The target is the TonB C-terminal domain-containing protein from an Acidobacteriota bacterium, and the surface in play is a mixed one. Part of it is a sheet edge and face where greasy side chains sit among charged ones. Beside that runs a glycine-rich loop that offers mostly backbone, and then a stretch with more acidic and hydrophobic residues. The binder is a nanobody that lays all three CDRs and some of its framework across this patch.

Everything below, structures and binding outcomes alike, comes from a computer model scoring the interface; nothing was measured in a lab.

Target sequence: MEEGVEGGVVGGVPGGVLGGVIGGTGDGVVMDYDQPPRAIKITQPKYPPDAFVKKIEGTVEVEILIDSTGRVAKARVVRSIPMLDGAALQTVYQWVFAPAIKNGRPVATVASAPVTFRIF

Starting nanobody sequence: QVQLVETGGGLVQAGGSLRLSCAASGRTSGINIMAWFRQAPGTEREFVALISFLGYANYADSVKGRFVISRDNDKNMAYLQMNSLKSEDTAIYYCGAMEPGFGRPLRGPESYDYWGQGTQVTVSS

Co-folded model of the target and the binder:
Amino acid sequence: MEEGVEGGVVGGVPGGVLGGVIGGTGDGVVMDYDQPPRAIKITQPKYPPDAFVKKIEGTVEVEILIDSTGRVAKARVVRSIPMLDGAALQTVYQWVFAPAIKNGRPVATVASAPVTFRIF
Amino acid sequence: QVQLVETGGGLVQAGGSLRLSCAASGRTSGINIMAWFRQAPGTEREFVALISFLGYANYADSVKGRFVISRDNDKNMAYLQMNSLKSEDTAIYYCGAMEPGFGRPLRGPESYDYWGQGTQVTVSS
């Protein structure tokens, strides 16, 4: 039985890939978990003052790595709103999850984390 | 709403290769995970491969080492390079896309919000 590839982006690329991101299975990430991660603590972003004054609203999409302890170990902006991206990243690092479970054990996985900025 | 259109299917001899493409249009900012599933006559829709926005991927055991999933986020495209094709790879291949979020199984077809109409892949011996 073969395990997935550890560390970085690794895939067989025996054909040609015409661009974009080649899929890999790095960093001990498990995507075929039995139970998904579940949010325990989700905090709201702090609105950046310059974005607030300019009434910049929207949702920053962040891809997060939720480690086997349920903490956000890595986060990267995937759909940007430049004046909001930094706040979105700071916010997701505060979040806490019940980790994904595979074969009864907690595992690291990735998830999409929308962070919404709205002025009331 | 998102529309997905698959292309690249066709007839190929065993041992050959095909490259499938999935074009997403509409509100594509609401897409994170993209995946390929397949369905042969008389079977359930079966997971093939998935890829996250930043390139984390997972493959069904039956295709590991032969298939490579990729995506081009600027073009809202996902691709499946299928090499060393076997007759058991014959199926209709569907592109699926999942809205942003967490808390859903990634390999289950019920977790995907959008589906294409499929493209036929036929592998002849």

Residues are numbered sequentially along each chain, so nanobody positions may differ from antibody schemes. On the target, the strands contribute Glu63, Leu65, Arg76, Val78, Arg79, Phe97, Val110, Ala111 and Ser112, among others. The glycine loop includes Gly23 and Gly24, with Asp27, Val29, Met31, Asp32 and Tyr33 beyond it.

In the starting model, the binder's CDR2 lies across the middle, with backbone hydrogen bonds from Phe53 and Leu54 to Glu63 and from Gly55 and Ala57 to Gly24. CDR1 reaches Arg79 through its backbone. In CDR3, Arg107 forms a salt bridge with Asp32, and Phe102 sits against Ala39 and Phe97. Each candidate below is built on the best design so far, the incumbent.

## N32Y/F53T

Annotation for the binder: N32Y/F53T is predicted to make it bind the target better, by a large margin. This candidate becomes the incumbent.

Position 32 is in CDR1, where Asn32 touches only the target's Ser112. Tyr32 reaches Glu63, Val78, Ala111 and Ser112, and its side chain hydrogen-bonds to the backbone of Ala111. In CDR2, Thr53 keeps the backbone hydrogen bond to Glu63 and the contact with Val78, and adds Arg76. A likely reason for the gain is that tyrosine brings both a large aromatic face and a polar hydroxyl to a patch that can use both. The two mutations arrive together, though, so their shares can't be separated.

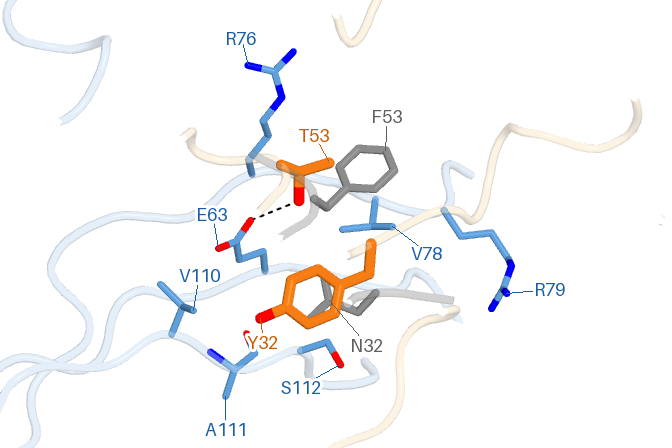
N32Y and F53T, with the old side chains in gray, the new ones in orange, and target residues including Glu63, Val78, Ala111 and Ser112 in blue. Each close-up shows one of several predicted models, with close polar atoms joined by dashes; only those that persist from model to model count as bonds in the text.

## Y32R/Y59H/F102W

The predicted binding outcome for Y32R/Y59H/F102W, with the incumbent as the point of comparison, is a wash. The incumbent stays.

Arg32 swaps the tyrosine's broad contact for a salt bridge with Glu63, a hydrogen bond to Ser112, and contact with Val78 and Ala111. In CDR2, Tyr59 had a side-chain hydrogen bond to the backbone of Gly23 and contact with Thr25; His59 holds neither steadily. In CDR3, Trp102 covers the same target residues as Phe102: Pro37, Phe97 and Ala111. The modelled pose also shifts, and Ala57 and Ile69 lose contacts with the glycine loop. Perhaps the new charge pairing with Glu63 offsets some of those losses.

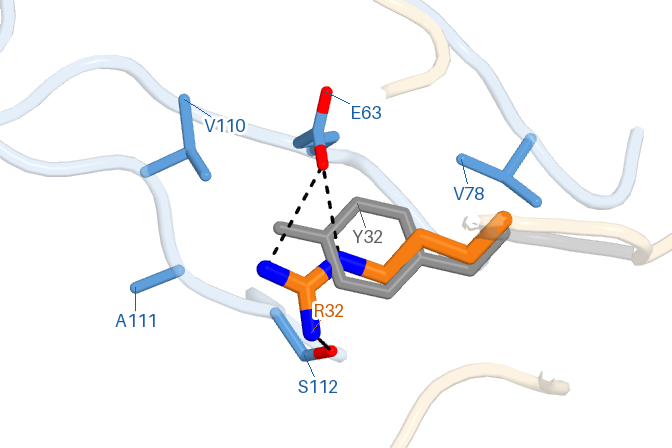
Y32R beside the target's Glu63, Val78, Ala111 and Ser112.

## Y56R/E99R/F102L

According to the structural model, Y56R/E99R/F102L sharply decreases predicted binding to the target. The incumbent stays.

Tyr56, in CDR2, lies against Val29, Leu65 and Val110 and hydrogen-bonds to Lys74. Arg56 gains a salt bridge with Asp27 and touches Val29 and Met31, but gives up Leu65, Val110 and Lys74. In CDR3, Leu102 loses Pro37, Phe97 and Ala111 and finds only Ala113. Position 99 goes from a glancing contact with Arg79 to nothing steady. The loss of two aromatic side chains from hydrophobic surroundings plausibly outweighs one new salt bridge, though the three mutations can't be told apart.

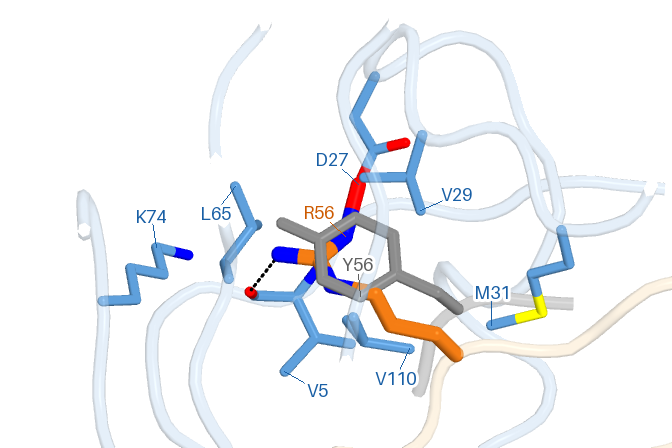
Y56R near the target's Asp27, Val29, Leu65, Lys74 and Val110.

## S29D

Predicted log entry: mut=S29D vs ref=the incumbent -> equivalent. The incumbent stays.

Position 29 sits in CDR1, at the margin of the interface. Ser29 only grazes Val78 and Arg79, and Asp29 only grazes Arg79. An acidic side chain near an arginine might be expected to help, but the model shows no salt bridge here. With so little contact before or after, a neutral result makes sense.

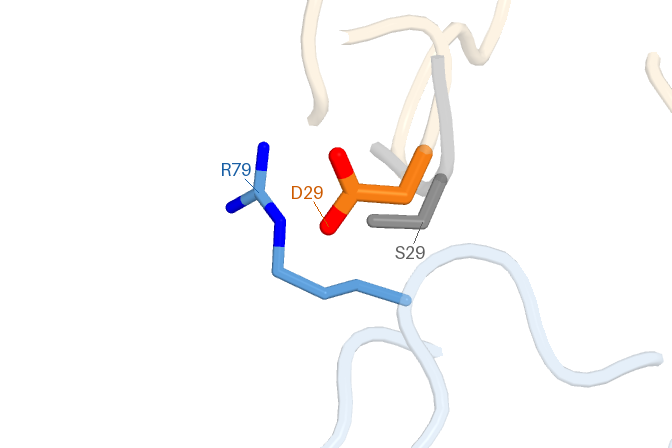
S29D near the target's Arg79.

## N58S

Taken on its own, N58S appears to be binding-neutral in the prediction. The incumbent stays.

Asn58, in CDR2, rests against the target's Met31, and so does Ser58. Both side chains are polar and uncharged, and the shorter one keeps the only contact its predecessor had. That probably accounts for the lack of change.

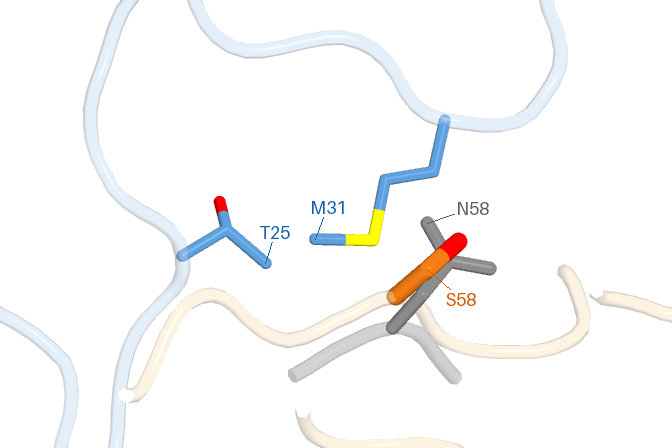
N58S near the target's Thr25 and Met31.

## S52A/T53V

Annotation for the binder: S52A/T53V is predicted to make it bind the target worse. The incumbent stays.

These neighbors in CDR2 both face the Glu63 region. Ser52 hydrogen-bonds to Glu63, whereas Ala52 merely brushes Glu63 and Met31. Val53 holds on to Val78 but loses its backbone hydrogen bond to Glu63 and its contact with Arg76. As the pose shifts, Tyr32 picks up a hydrogen bond to Glu63 but lets go of Val78. The simplest inference is that removing polar groups beside a charged glutamate costs binding, with the blame shared between the two mutations.

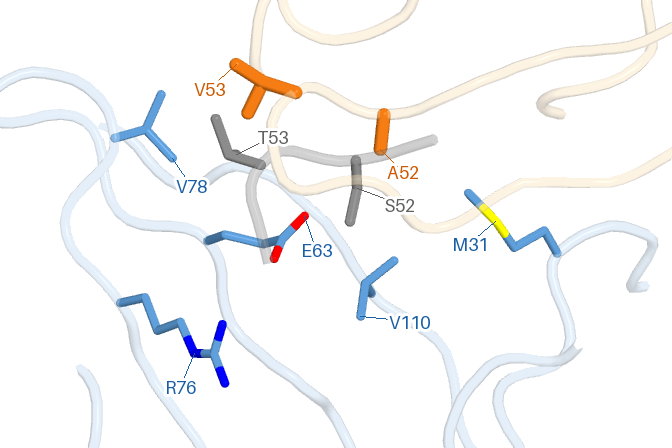
S52A and T53V near the target's Met31, Glu63, Arg76 and Val78.

## L106F

The predicted binding outcome for L106F, with the incumbent as the point of comparison, is a gain. This candidate becomes the new incumbent, now carrying N32Y, F53T and L106F.

Leu106, in CDR3, touches only the target's Met31. Phe106 covers Met31, Tyr33 and Val110. Elsewhere, the backbone hydrogen bond between Gly55 and Gly24 returns, while Tyr56 loses Leu65. The larger aromatic ring likely helps by covering more of this hydrophobic pocket of residues. Because the mutation stands alone, the predicted gain belongs to it.

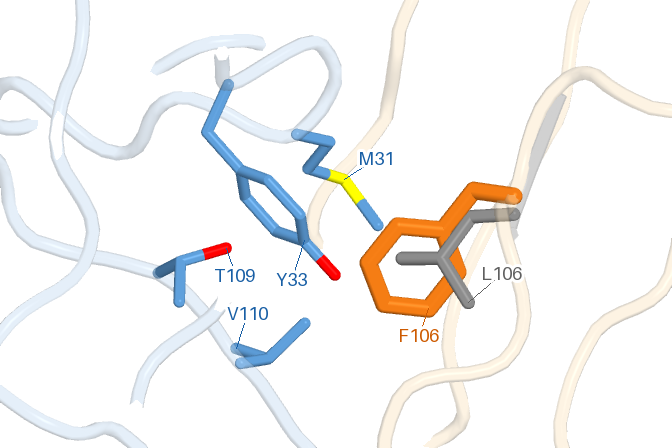
L106F beside the target's Met31, Tyr33 and Val110.

## G30N/L54I

According to the structural model, G30N/L54I strongly decreases predicted binding to the target. The incumbent stays.

In CDR1, Gly30 grazes Val78 and Arg79, while Asn30 has no steady contact. In CDR2, Ile54 keeps everything Leu54 had, namely the backbone hydrogen bond to Glu63 and contact with Glu63 and Arg76, and even adds Val78. The damage shows up next door: Tyr32 loses Val78, and Thr53 loses both its backbone hydrogen bond to Glu63 and its contact with Arg76. Those losses may contribute, but the contacts don't fully explain so large a drop, or say which mutation causes it.

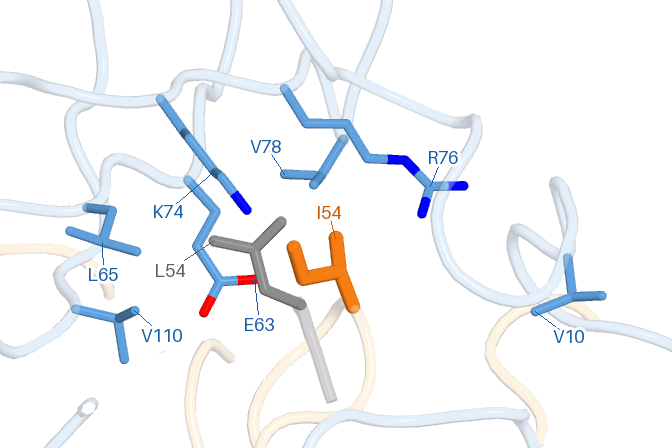
L54I near the target's Glu63, Leu65, Arg76 and Val78.

## Y32S/T53V/F106L

Predicted log entry: mut=Y32S/T53V/F106L vs ref=the incumbent -> worse, by a wide margin. The incumbent stays.

Ser32 only skims Glu63 and Val78, losing the tyrosine's contacts with Ala111 and Ser112 and its hydrogen bond to the Ala111 backbone. Leu106 shrinks back to Met31 alone. Val53, by contrast, keeps its backbone hydrogen bond and its contacts with Arg76 and Val78, and adds one with Glu63. The loss of two large aromatic side chains is the likeliest explanation, but this combination can't rank the three changes.

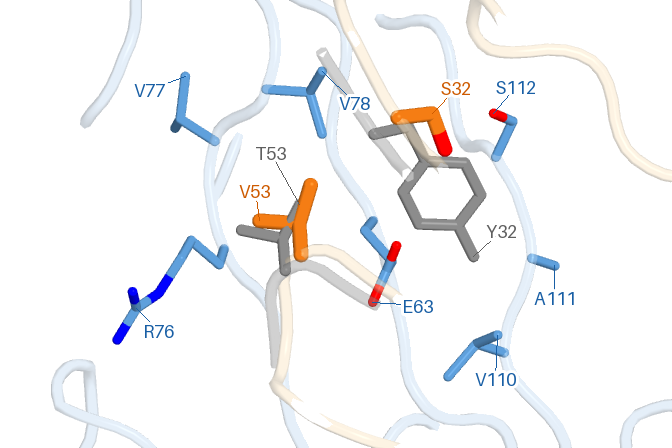
Y32S and T53V near the target's Glu63, Arg76, Val78, Ala111 and Ser112.

## N58S, on the newer incumbent

Taken on its own, N58S again appears to be binding-neutral in the prediction. The incumbent stays.

The swap now sits alongside Phe106, and Ser58 still meets Met31 just as Asn58 does. The pose moves somewhat: Ile51 and Ala57 lose contact with Gly23, Gly55 loses its backbone hydrogen bond with Gly24, and Tyr56 gains Leu65. The contacts don't show why those changes leave the prediction level.

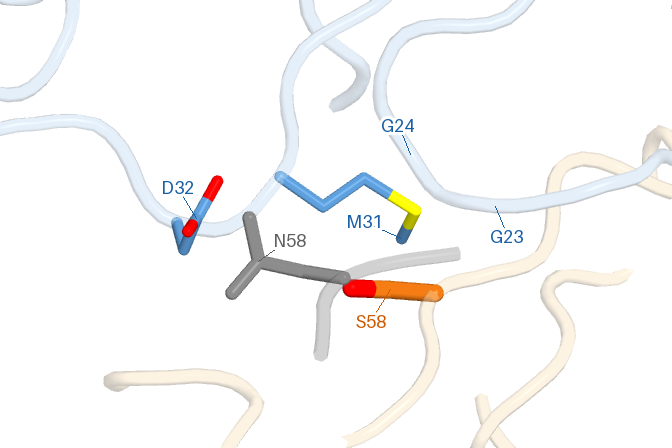
N58S near the target's Gly23, Gly24, Met31 and Asp32.

## P109R

Annotation for the binder: P109R is predicted to make it bind the target no differently. The incumbent stays.

Position 109 is in CDR3 but away from the target. Neither Pro109 nor Arg109 makes steady contact, so the added positive charge has no evident partner. Nearby, Arg107 loses some contact with Asp32, with no visible effect on the prediction.

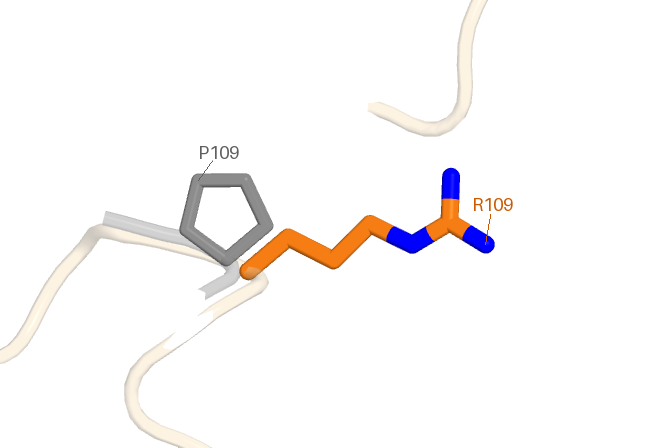
P109R, with no target residue close enough to be drawn.

## S29D, on the newer incumbent

The predicted binding outcome for S29D, with the incumbent as the point of comparison, is a wash. The incumbent stays.

Ser29 grazes Arg79; Asp29 grazes Arg79 and Val78. As in the earlier background, the acidic side chain forms no salt bridge, which fits the flat result.

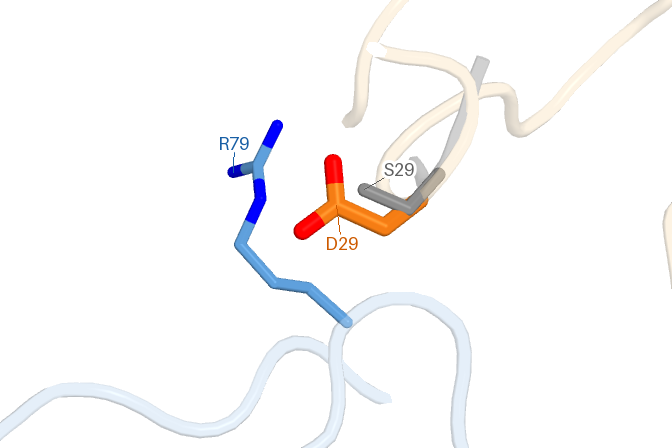
S29D near the target's Arg79.

## I31M/F102V

According to the structural model, I31M/F102V greatly decreases predicted binding to the target. The incumbent stays.

In CDR1, the binder's Met31 does well locally: it touches Arg76 and Val78 and forms a backbone hydrogen bond with Val78, where Ile31 only grazed that residue. In CDR3, Val102 abandons Pro37, Phe97 and Ala111 and merely brushes Ser112 and Pro114. Tyr32 also loses Glu63, Val78 and its hydrogen bond to the Ala111 backbone. A small side chain in place of phenylalanine probably leaves hydrophobic surface uncovered, though I31M may share responsibility through its neighbor, Tyr32.

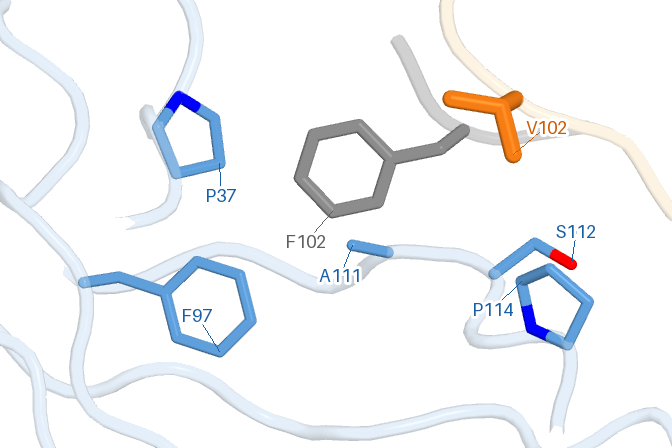
F102V near the target's Pro37, Phe97, Ala111, Ser112 and Pro114.

## S29D/L54M/E99L

Predicted log entry: mut=S29D/L54M/E99L vs ref=the incumbent -> better. This candidate becomes the new incumbent.

Met54 retains the backbone hydrogen bond to Glu63 and the contacts with Glu63 and Arg76, and extends to Ala75. Asp29 still only grazes Val78 and Arg79. Leu99 makes no steady contact, where Glu99 barely met Arg79. Phe102 gains Ile66, while Tyr56 loses its hydrogen bond to Lys74. Since S29D was neutral alone, the gain more likely involves L54M, E99L or the combination; methionine's longer reach is one plausible contributor.

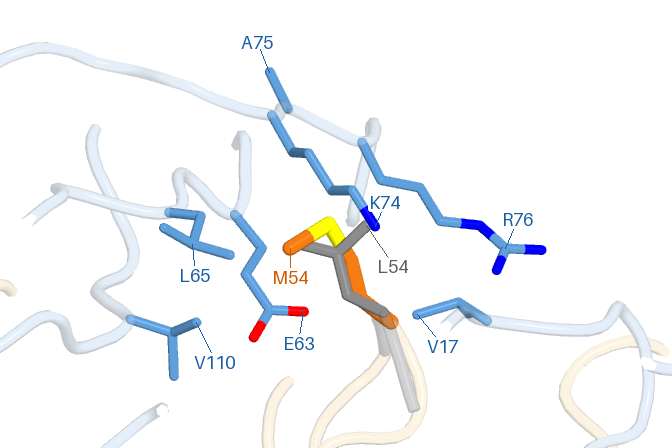
L54M near the target's Glu63, Lys74, Ala75 and Arg76.

## Y56D

Taken on its own, Y56D appears to disfavor binding in the prediction. The incumbent stays.

Tyr56 now hydrogen-bonds to Asp27 and lies against Asp27, Val29, Leu65 and Val110. Asp56 keeps only Val29, and its negative charge sits close to that of Glu63. The pose shifts too, costing Ile51 its contact with Gly23 and both Gly55 and Ala57 their backbone hydrogen bonds with Gly24. Trading an aromatic ring for a small acid near another acid is a likely cause.

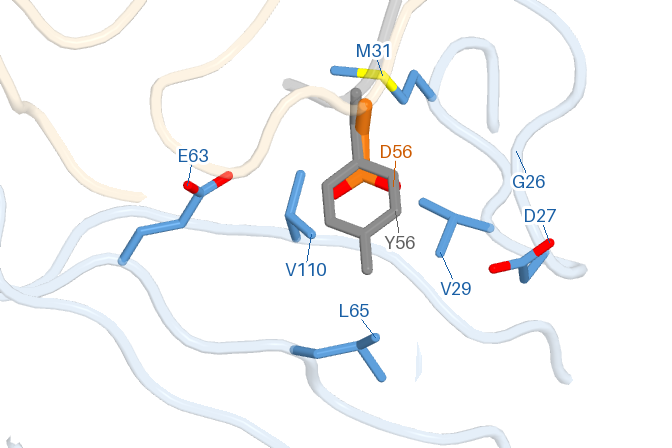
Y56D near the target's Asp27, Val29, Glu63, Leu65 and Val110.

## The final design

The overall best is the S29D/L54M/E99L candidate, which also carries N32Y, F53T and L106F. It is predicted to bind far better than the starting nanobody.

Final nanobody sequence: QVQLVETGGGLVQAGGSLRLSCAASGRTDGIYIMAWFRQAPGTEREFVALISTMGYANYADSVKGRFVISRDNDKNMAYLQMNSLKSEDTAIYYCGAMLPGFGRPFRGPESYDYWGQGTQVTVSS

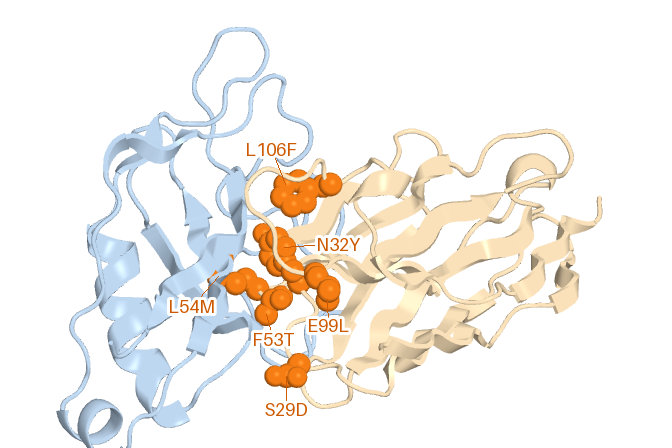
The whole final complex, with the target in pale blue, the binder in pale orange, and the side chains that differ from the start as orange spheres.

## What this target wants from a binder

The predictions favor large aromatic side chains at a few key positions. The clearest case is 106, where phenylalanine beats leucine in a single swap by covering Met31, Tyr33 and Val110. Tyrosine suits 56, beside Val29, Leu65 and Val110: aspartate does worse alone, and arginine appears in a badly losing combination. At 102, phenylalanine serves well against Pro37, Phe97 and Ala111. Tryptophan appears in a neutral combination, while leucine and valine appear only in heavy losses.

Position 32 favors a side chain with both reach and polarity, to meet Glu63, Val78, Ala111 and Ser112. Tyrosine came in with a large gain and arginine in a level trio, while serine was part of a steep loss. None of these was tested alone.

Around Glu63, the predictions favor Ser52 and Thr53, although alanine at 52 and valine at 53 were tried only in combinations. A long, flexible hydrophobic residue looks promising at 54, where methionine is in the best design, but that too is unisolated.

Some features were never mutated, so their value is only inferred: the Arg107 salt bridge with Asp32, and the backbone hydrogen bonds from Ala57 and Ile69 to the glycine loop. Positions 29, 58 and 109 tolerate the swaps tried, so they offer room for change but little expected gain.

What to avoid, on these predictions, is shrinking the aromatic contacts or placing a negative charge near Glu63.